Researcher: The target is an ASCH domain-containing protein from Oscillatoriales.

Target sequence: MPNVLLLSIRPKYANQLFKGTKKIELRRVRPRLVPGDIVVVYVSAPDKVLSGFFEVEDVIQDRPDILWYKVKDNAGIEKKDFNEYYEEAAVGYGICLKLIEHFEPPVTLQDLRAKWANFRPPQSYHYLTTSQFEHLKSIVQNKMEIMSEPYIN

Starting minibinder: MSREGETPAERRRRWRRVLFRLEWLYQKRQLRRSGRMSERDLREAERRLEAEYAERSARIDAEAQ

Predicted complex (target, then binder):
């Protein structure tokens, strides 16, 4: 069943992603993503905001030593940190990103909970149902409309 | 945070493009889901949808003039 992924990313890596210096997200566990899937980015504490989205271009899988040469220019990670991340791992995964877009200003957790009372930020990730994705889109659109209105005292 | 120097009208146009992109990505996802298309055919369909996005974005920009 096709779902939109809501992915939690730490602020420093989210910053690299939205600046365009990071185009590959690394994982140790196989993600349930295929090319064309949509990922909505939640930036974890202290930011606690919905910051944007991207399209999955590909998910690559390889031994870490081979994976490094495929990702080194685009993963936003130094070789030392890469080696530590994949220490004792037989396989690594790279989520290749494209069509990265910002919600700027971002949608805060407070904004989300005003319209979605039981919204829970993902620890790592959650899949959104079609109805949840439509709801999230309406929240983002409402934020856009509020921020675009003329001054009211 | 707002972008430096951006007017409310510019912000509204930017967000319209962002939301339109999100909707177009969702439509592309549904297309990939629907069939047993070759990777070549999927890339071609993607290019057409991206061209439509670019055309729509240009129309949004033209409304600013």

All structures and binding effects here are computed predictions, not experimental measurements.

Say whether editing the binder's Met1 to Gln and Glu52 to Asp raises binding.

Modeller: It doesn't; predicted binding is flat. Neither original residue holds steadily to the target. Gln1, in the opening loop, only grazes target Glu104 and Pro105, and Asp52, in the second helix, makes no lasting contact. The starting design remains the running best.

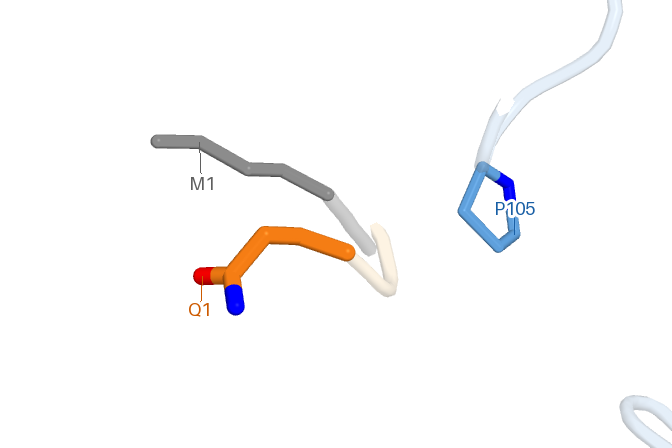
Met1 to Gln near target Pro105, with the old side chain gray, the new one orange and target residues blue. Dashes in these pictures mark polar contacts in a single prediction; a bond that most other predictions lack is treated as absent in the text.

Researcher: Can you tell me whether Trp15 to Tyr with Arg29 to Gln, both in the first helix, improves or worsens binding?

Modeller: It worsens predicted binding, so neither edit is kept. Tyr15 still hydrogen-bonds to the target's Glu104 backbone and adds Pro105's, but trades contact with Met147 for Val140. Gln29 reduces a salt bridge with target Asp37 to a hydrogen bond, while binder Arg33 takes up the bridge. Either edit could be responsible.

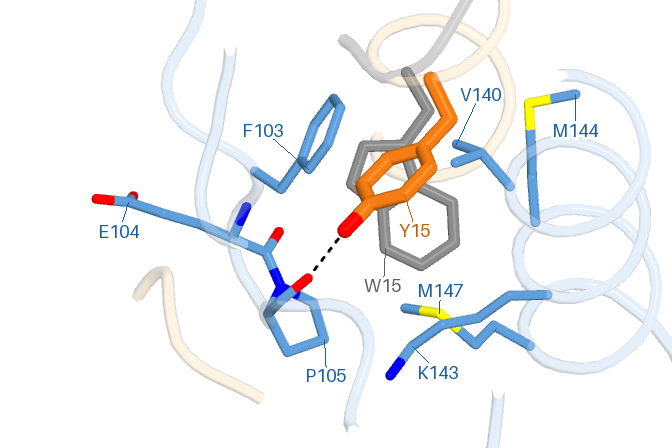
Trp15 to Tyr among target Glu104, Pro105, Val140, Met144 and Met147.

Researcher: Is binding preserved, improved, or reduced following Arg14 to Pro and Leu19 to Gly?

Modeller: Sharply reduced in the prediction, with no reliable placement of the binder. In the running best, which stays, Arg14 hydrogen-bonds to the target's Glu104 backbone and Leu19 rests against Val140, Gln141 and Met144. Proline and glycine both destabilize helices, so they probably undermine the binding helix as well as removing those contacts.

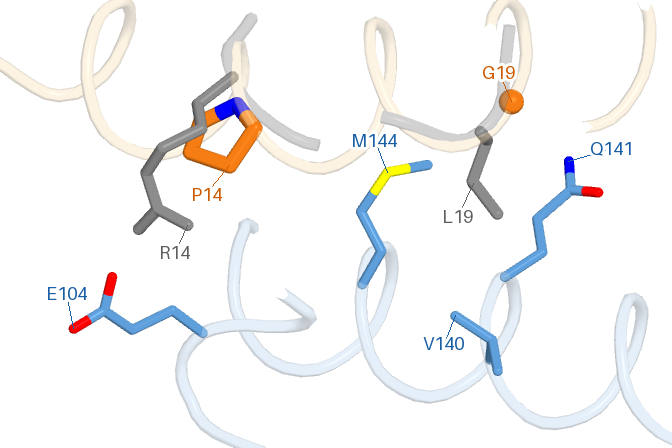
Arg14 to Pro and Leu19 to Gly, laid onto the earlier pose beside target Glu104, Val140, Gln141 and Met144.

Researcher: Quick sanity check on Glu23 to Gln with Gln27 to Leu: gain, loss, or wash?

Modeller: A predicted wash, and the mutant is set aside. Gln23 gives up the salt bridge to target Lys137 and merely brushes Gln141, while position 27 has no persistent contact either way. That bridge seems to add little, perhaps because water competes well for exposed charges.

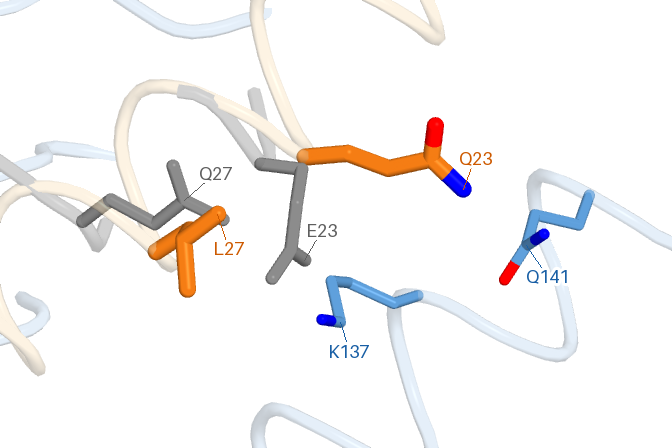
Glu23 to Gln and Gln27 to Leu, with target Lys137 and Gln141.

Researcher: Say whether Arg12 to Tyr with Leu19 to Phe raises binding.

Modeller: It does in the model, and this becomes the running best. Arg12 touched only target Ser148; Tyr12 also covers Met144 and Met147. Phe19 keeps leucine's contacts with Val140, Gln141 and Met144 and reaches Lys137. Binder Trp15 gains target Val107 and a hydrogen bond to the Pro105 backbone. Broad rings plausibly suit this methionine-rich target helix, though the credit can't be divided between the edits.

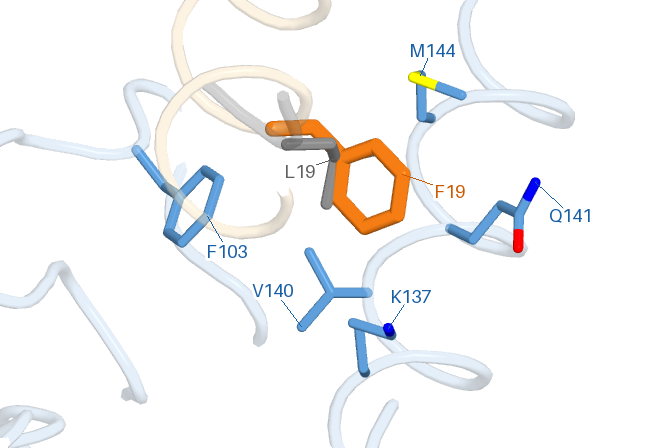
Leu19 to Phe beside target Lys137, Val140, Gln141 and Met144.

Researcher: Does Arg21 to Ala with Arg33 to Ala improve or worsen binding?

Modeller: Neither; it looks neutral in the model and isn't adopted. Ala21 loses the salt bridge to target Glu101 and most contact with Phe53. Ala33 loses a hydrogen bond to the target's Met1 backbone and scarcely reaches Pro2. Both arginines appear dispensable here, perhaps because alanine's preference for helices offsets the losses.

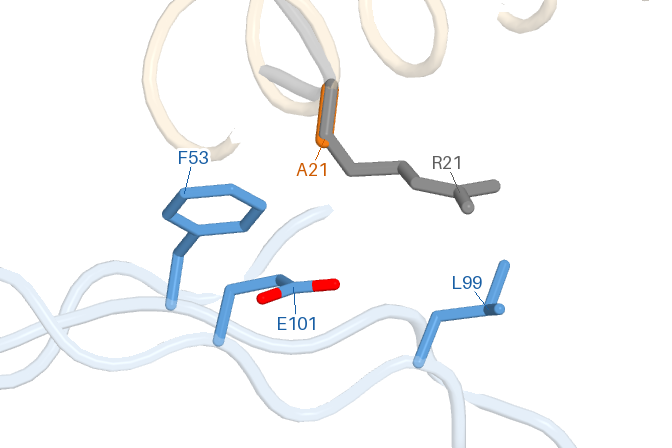
Arg21 to Ala near target Phe53, Leu99 and Glu101.

Researcher: Is binding preserved, improved, or reduced following Arg3 to Tyr, Val18 to Ala, Arg29 to Leu and Asp41 to Gly?

Modeller: Improved, by prediction, and all four enter the running best. Tyr3, in the loop, swaps a salt bridge with target Glu104 for packing there and a hydrogen bond to His102. Ala18 keeps target Phe103 but exchanges Phe53 for Glu101. Leu29 drops its polar bonds to target Asn3 and Asp37 while staying against Pro2 and Ile38, nonpolar neighbors that should suit it. Position 41 stays off the interface. Binder Arg33 also gains hydrogen bonds to target Thr130 and the Pro2 backbone. No single edit can claim the gain.

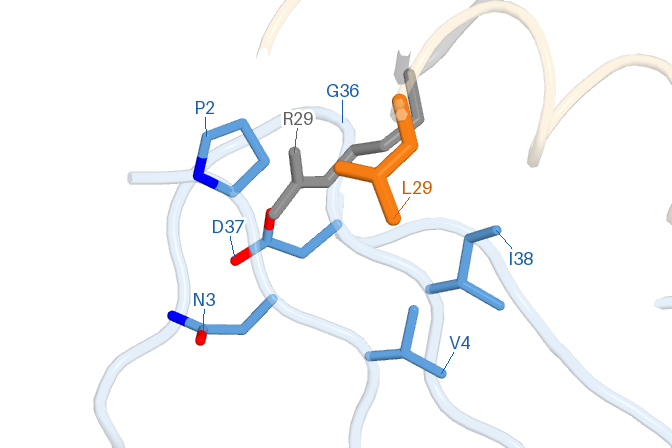
Arg29 to Leu near target Pro2, Asn3, Asp37 and Ile38.

Researcher: Arg14 to Ile with Leu25 to Ser: gain, loss, or wash?

Modeller: A computed wash, so the running best stands. Ile14 loses the hydrogen bond to the target's Glu104 backbone. Ser25 gives up target Phe53 but retains Ile38 and hydrogen-bonds to Glu55. Position 25 borders both nonpolar and acidic residues, which may explain why either chemistry fits.

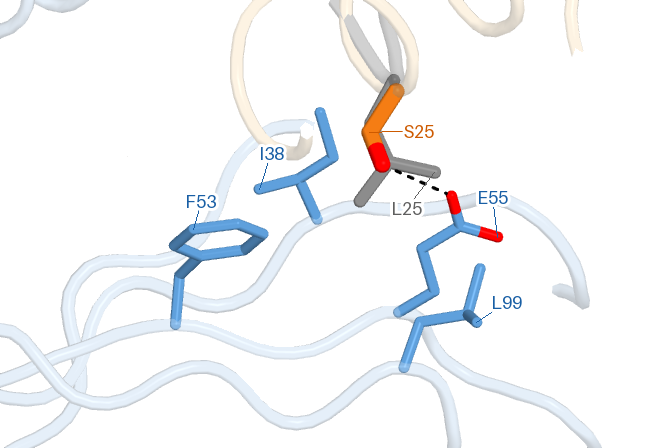
Leu25 to Ser beside target Ile38, Phe53 and Glu55.

Researcher: Say whether Phe20 to Ala with Ser34 to Ala raises binding.

Modeller: It does, according to the prediction, and the mutant becomes the running best. Neither position has a stable target contact before or after, and target Leu99 simply passes from binder Trp24 to Arg21. The contacts don't explain the gain. Alanine may steady the first helix, where both edits sit.

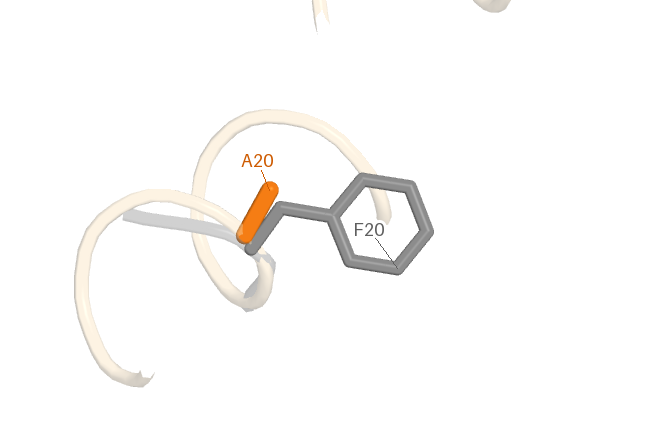
Phe20 to Ala, with no target residue close enough to draw.

Researcher: Can you tell me whether Met1 to Gln with Trp15 to Tyr improves or worsens binding?

Modeller: Neither; the model has it level, and nothing is carried forward. Gln1 loosens the contact with target His102. Tyr15 loses Val107, Val140, Lys143 and the Glu104 backbone bond on the target, but keeps Phe103, Met144, Met147 and the Pro105 backbone bond. A smaller ring with a hydrogen-bond donor seems enough here. That points toward Arg29 to Gln in the earlier loss, although the surrounding sequence has since changed.

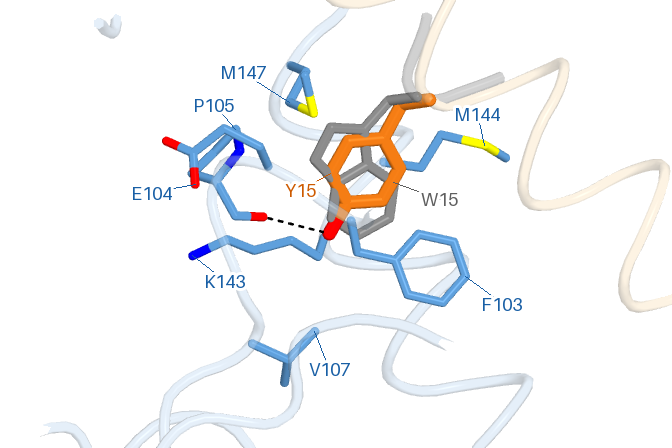
Trp15 to Tyr among target Phe103, Glu104, Pro105, Met144 and Met147.

Researcher: Is binding preserved, improved, or reduced following Arg17 to Lys and Ala18 to Ile?

Modeller: Preserved in the prediction, leaving the running best unchanged. Position 17 doesn't engage the target with either residue. Ile18 adds target Phe53 to Glu101 and Phe103, while binder Tyr3 loses His102. There seems to be room for a larger nonpolar residue at 18, without a clear benefit.

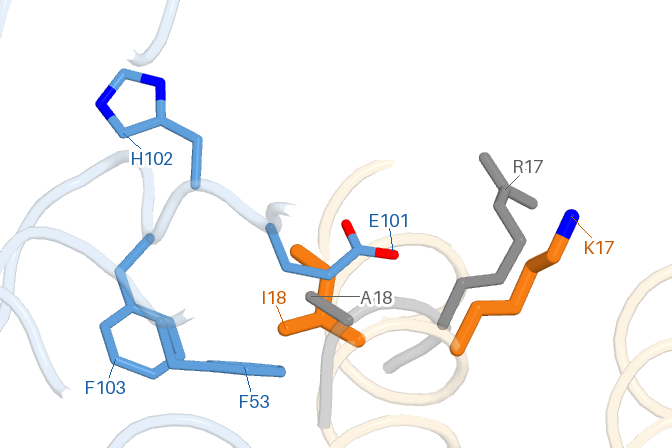
Ala18 to Ile and Arg17 to Lys near target Phe53, Glu101 and Phe103.

Researcher: Quick check on Arg11 to Val with Phe19 to Ser: gain, loss, or wash?

Modeller: A predicted loss, so it is dropped. Val11 hardly reaches target Pro105 and Met147, where arginine's long chain lay. Ser19 keeps only Met144 of phenylalanine's partners, and binder Tyr12 loses target Met147 too. Both edits shorten side chains, probably leaving the target helix less well covered.

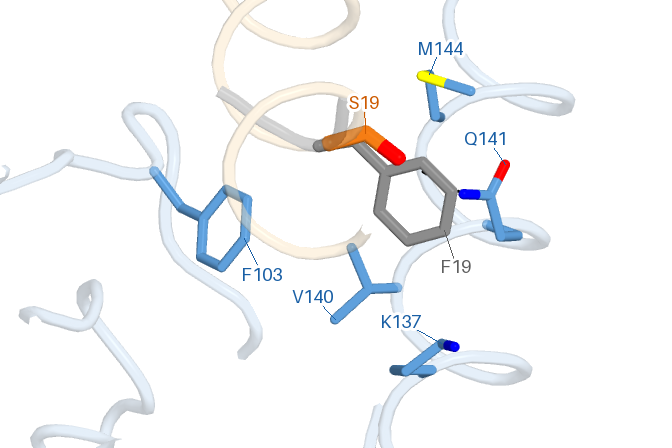
Phe19 to Ser facing target Lys137, Val140, Gln141 and Met144.

Researcher: Say whether Tyr26 to Arg with Arg32 to Tyr raises binding.

Modeller: It doesn't; it lowers predicted binding and isn't kept. Arg26 turns a hydrogen bond with target Glu134 into a salt bridge and keeps Phe133, but loses Ile38. Tyr32 retains only target Pro2, giving up the Asp37 salt bridge and the Gly36 backbone bond. The original arrangement, a ring by Ile38 and a positive charge by Asp37, seems the better match.

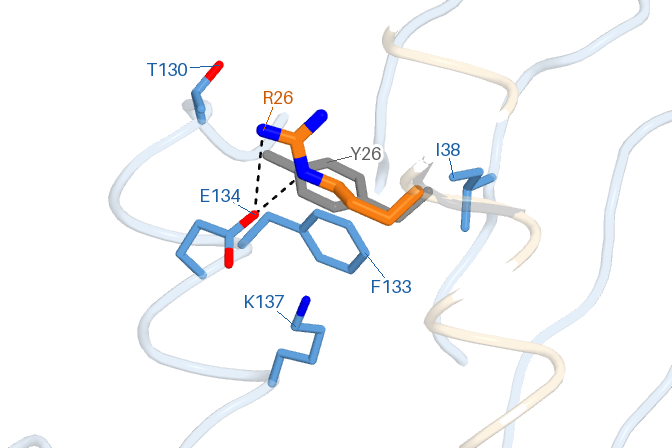
Tyr26 to Arg near target Ile38, Phe133 and Glu134.

Researcher: Do Arg14 to Asp, Phe19 to Tyr, Leu25 to Phe and Arg33 to Tyr together improve or worsen binding?

Modeller: They worsen predicted binding greatly, and the running best stays. Tyr19 adds hydrogen bonds to target Lys137 and Gln141, and Phe25 keeps leucine's partners. Asp14 loses target Glu104, and Tyr33 loses the bonds to Pro2 and Thr130. Positions 14 and 33 have each tolerated losing arginine, so the contacts don't fully explain this drop. An acid near Glu104 or crowding by the larger rings might contribute.

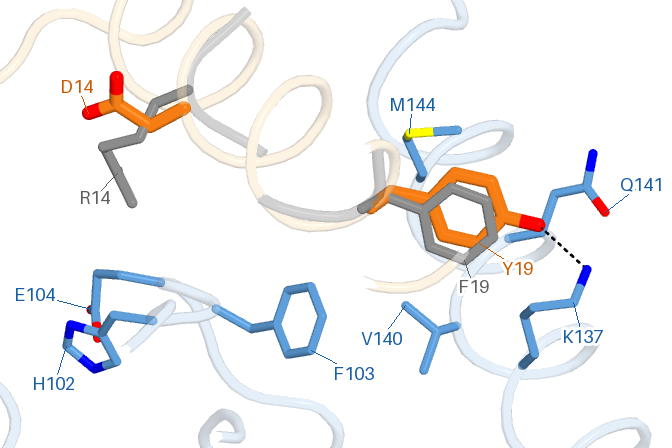
Phe19 to Tyr and Arg14 to Asp, with target Glu104, Lys137, Gln141 and Met144.

Researcher: Is binding preserved, improved, or reduced following Trp15 to Leu and Arg33 to Lys?

Modeller: Greatly reduced in the model, so both are discarded. The binder shifts position, and Leu15 touches only target Glu101 and Met144. Its side chain cannot donate the hydrogen bonds tryptophan made to the Glu104 and Pro105 backbone. Lys33 still touches target Pro2 but loses its hydrogen bonds. Since tyrosine can serve at 15 and alanine was tolerated at 33, losing the ring is the likelier cause.

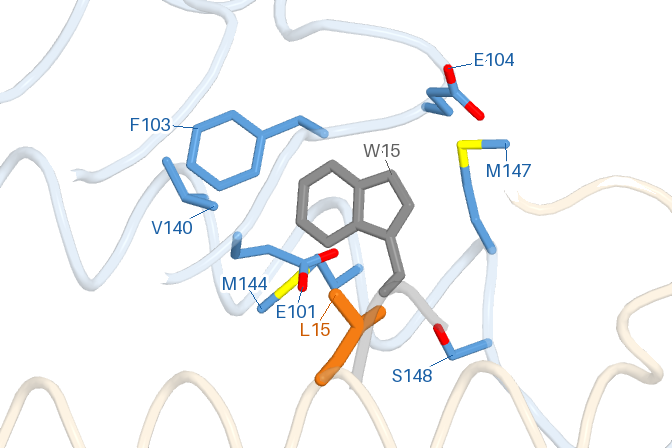
Trp15 to Leu near target Glu101, Phe103, Glu104, Met144 and Met147.

Researcher: Ala18 to Ser, Lys28 to Asn, Leu29 to Met and Arg32 to Met: gain, loss, or wash?

Modeller: A large predicted loss, and none is kept. Ser18 hydrogen-bonds to target Glu101 but puts a polar group against Phe103. Asn28 loses a faint contact with target Glu55, and Met29 trades Pro2 for Val4 and Asp37. Met32 forfeits the bonds to target Gly36 and Asp37, although binder Arg33 picks up Asp37. Both mutants that replace Arg32 fare worse, which suggests it matters, but neither isolates it.

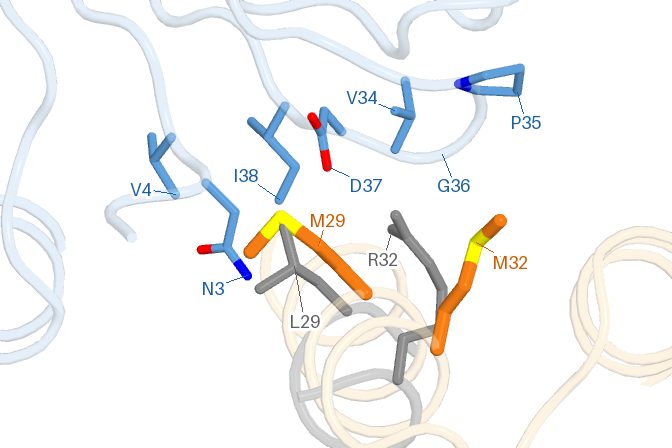
Leu29 to Met and Arg32 to Met near target Val4, Pro35, Gly36, Asp37 and Ile38.

Researcher: Which design is best overall, and what does this target want?

Modeller: The best carries Tyr3, Tyr12, Ala18, Phe19, Ala20, Leu29, Ala34 and Gly41. It is predicted to bind far better than the start, with a confidently modelled interface.

Its sequence is: MSYEGETPAERYRRWRRAFARLEWLYQKLQLRRAGRMSERGLREAERRLEAEYAERSARIDAEAQ

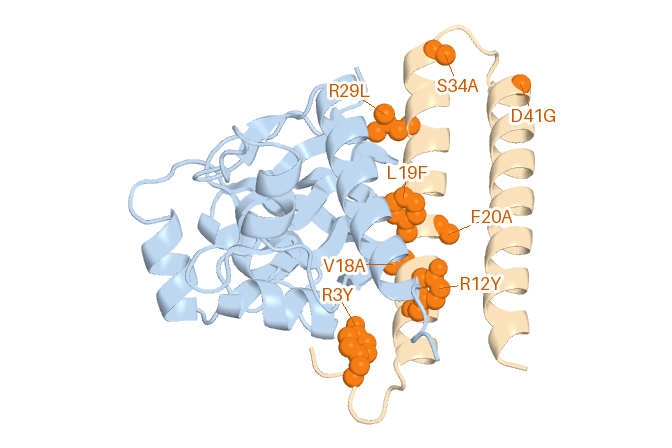
The final complex, with the target pale blue, the binder pale orange and side chains that differ from the start as orange spheres.

The predictions favor a well-formed helix with aromatics along one face. Binder position 15 appears central and wants a ring that can hydrogen-bond to the target's backbone around Glu104 and Pro105, as tryptophan or tyrosine does. Tyr12 and Phe19 flank it, covering the target helix from Lys137 to Ser148.

Further along, the favored design keeps position 18 nonpolar and sets Leu22, Tyr26 and Leu29 against the target patch formed by Phe53, Phe133, Ile38 and Pro2. Binder Arg32 supplies a positive charge beside target Asp37. The salt bridges from binder positions 21 and 23 look optional.

With the caution that these edits came in combinations, the predictions disfavor proline or glycine within the binding helix, leucine at 15, very small residues at 19, and replacing Tyr26 or Arg32.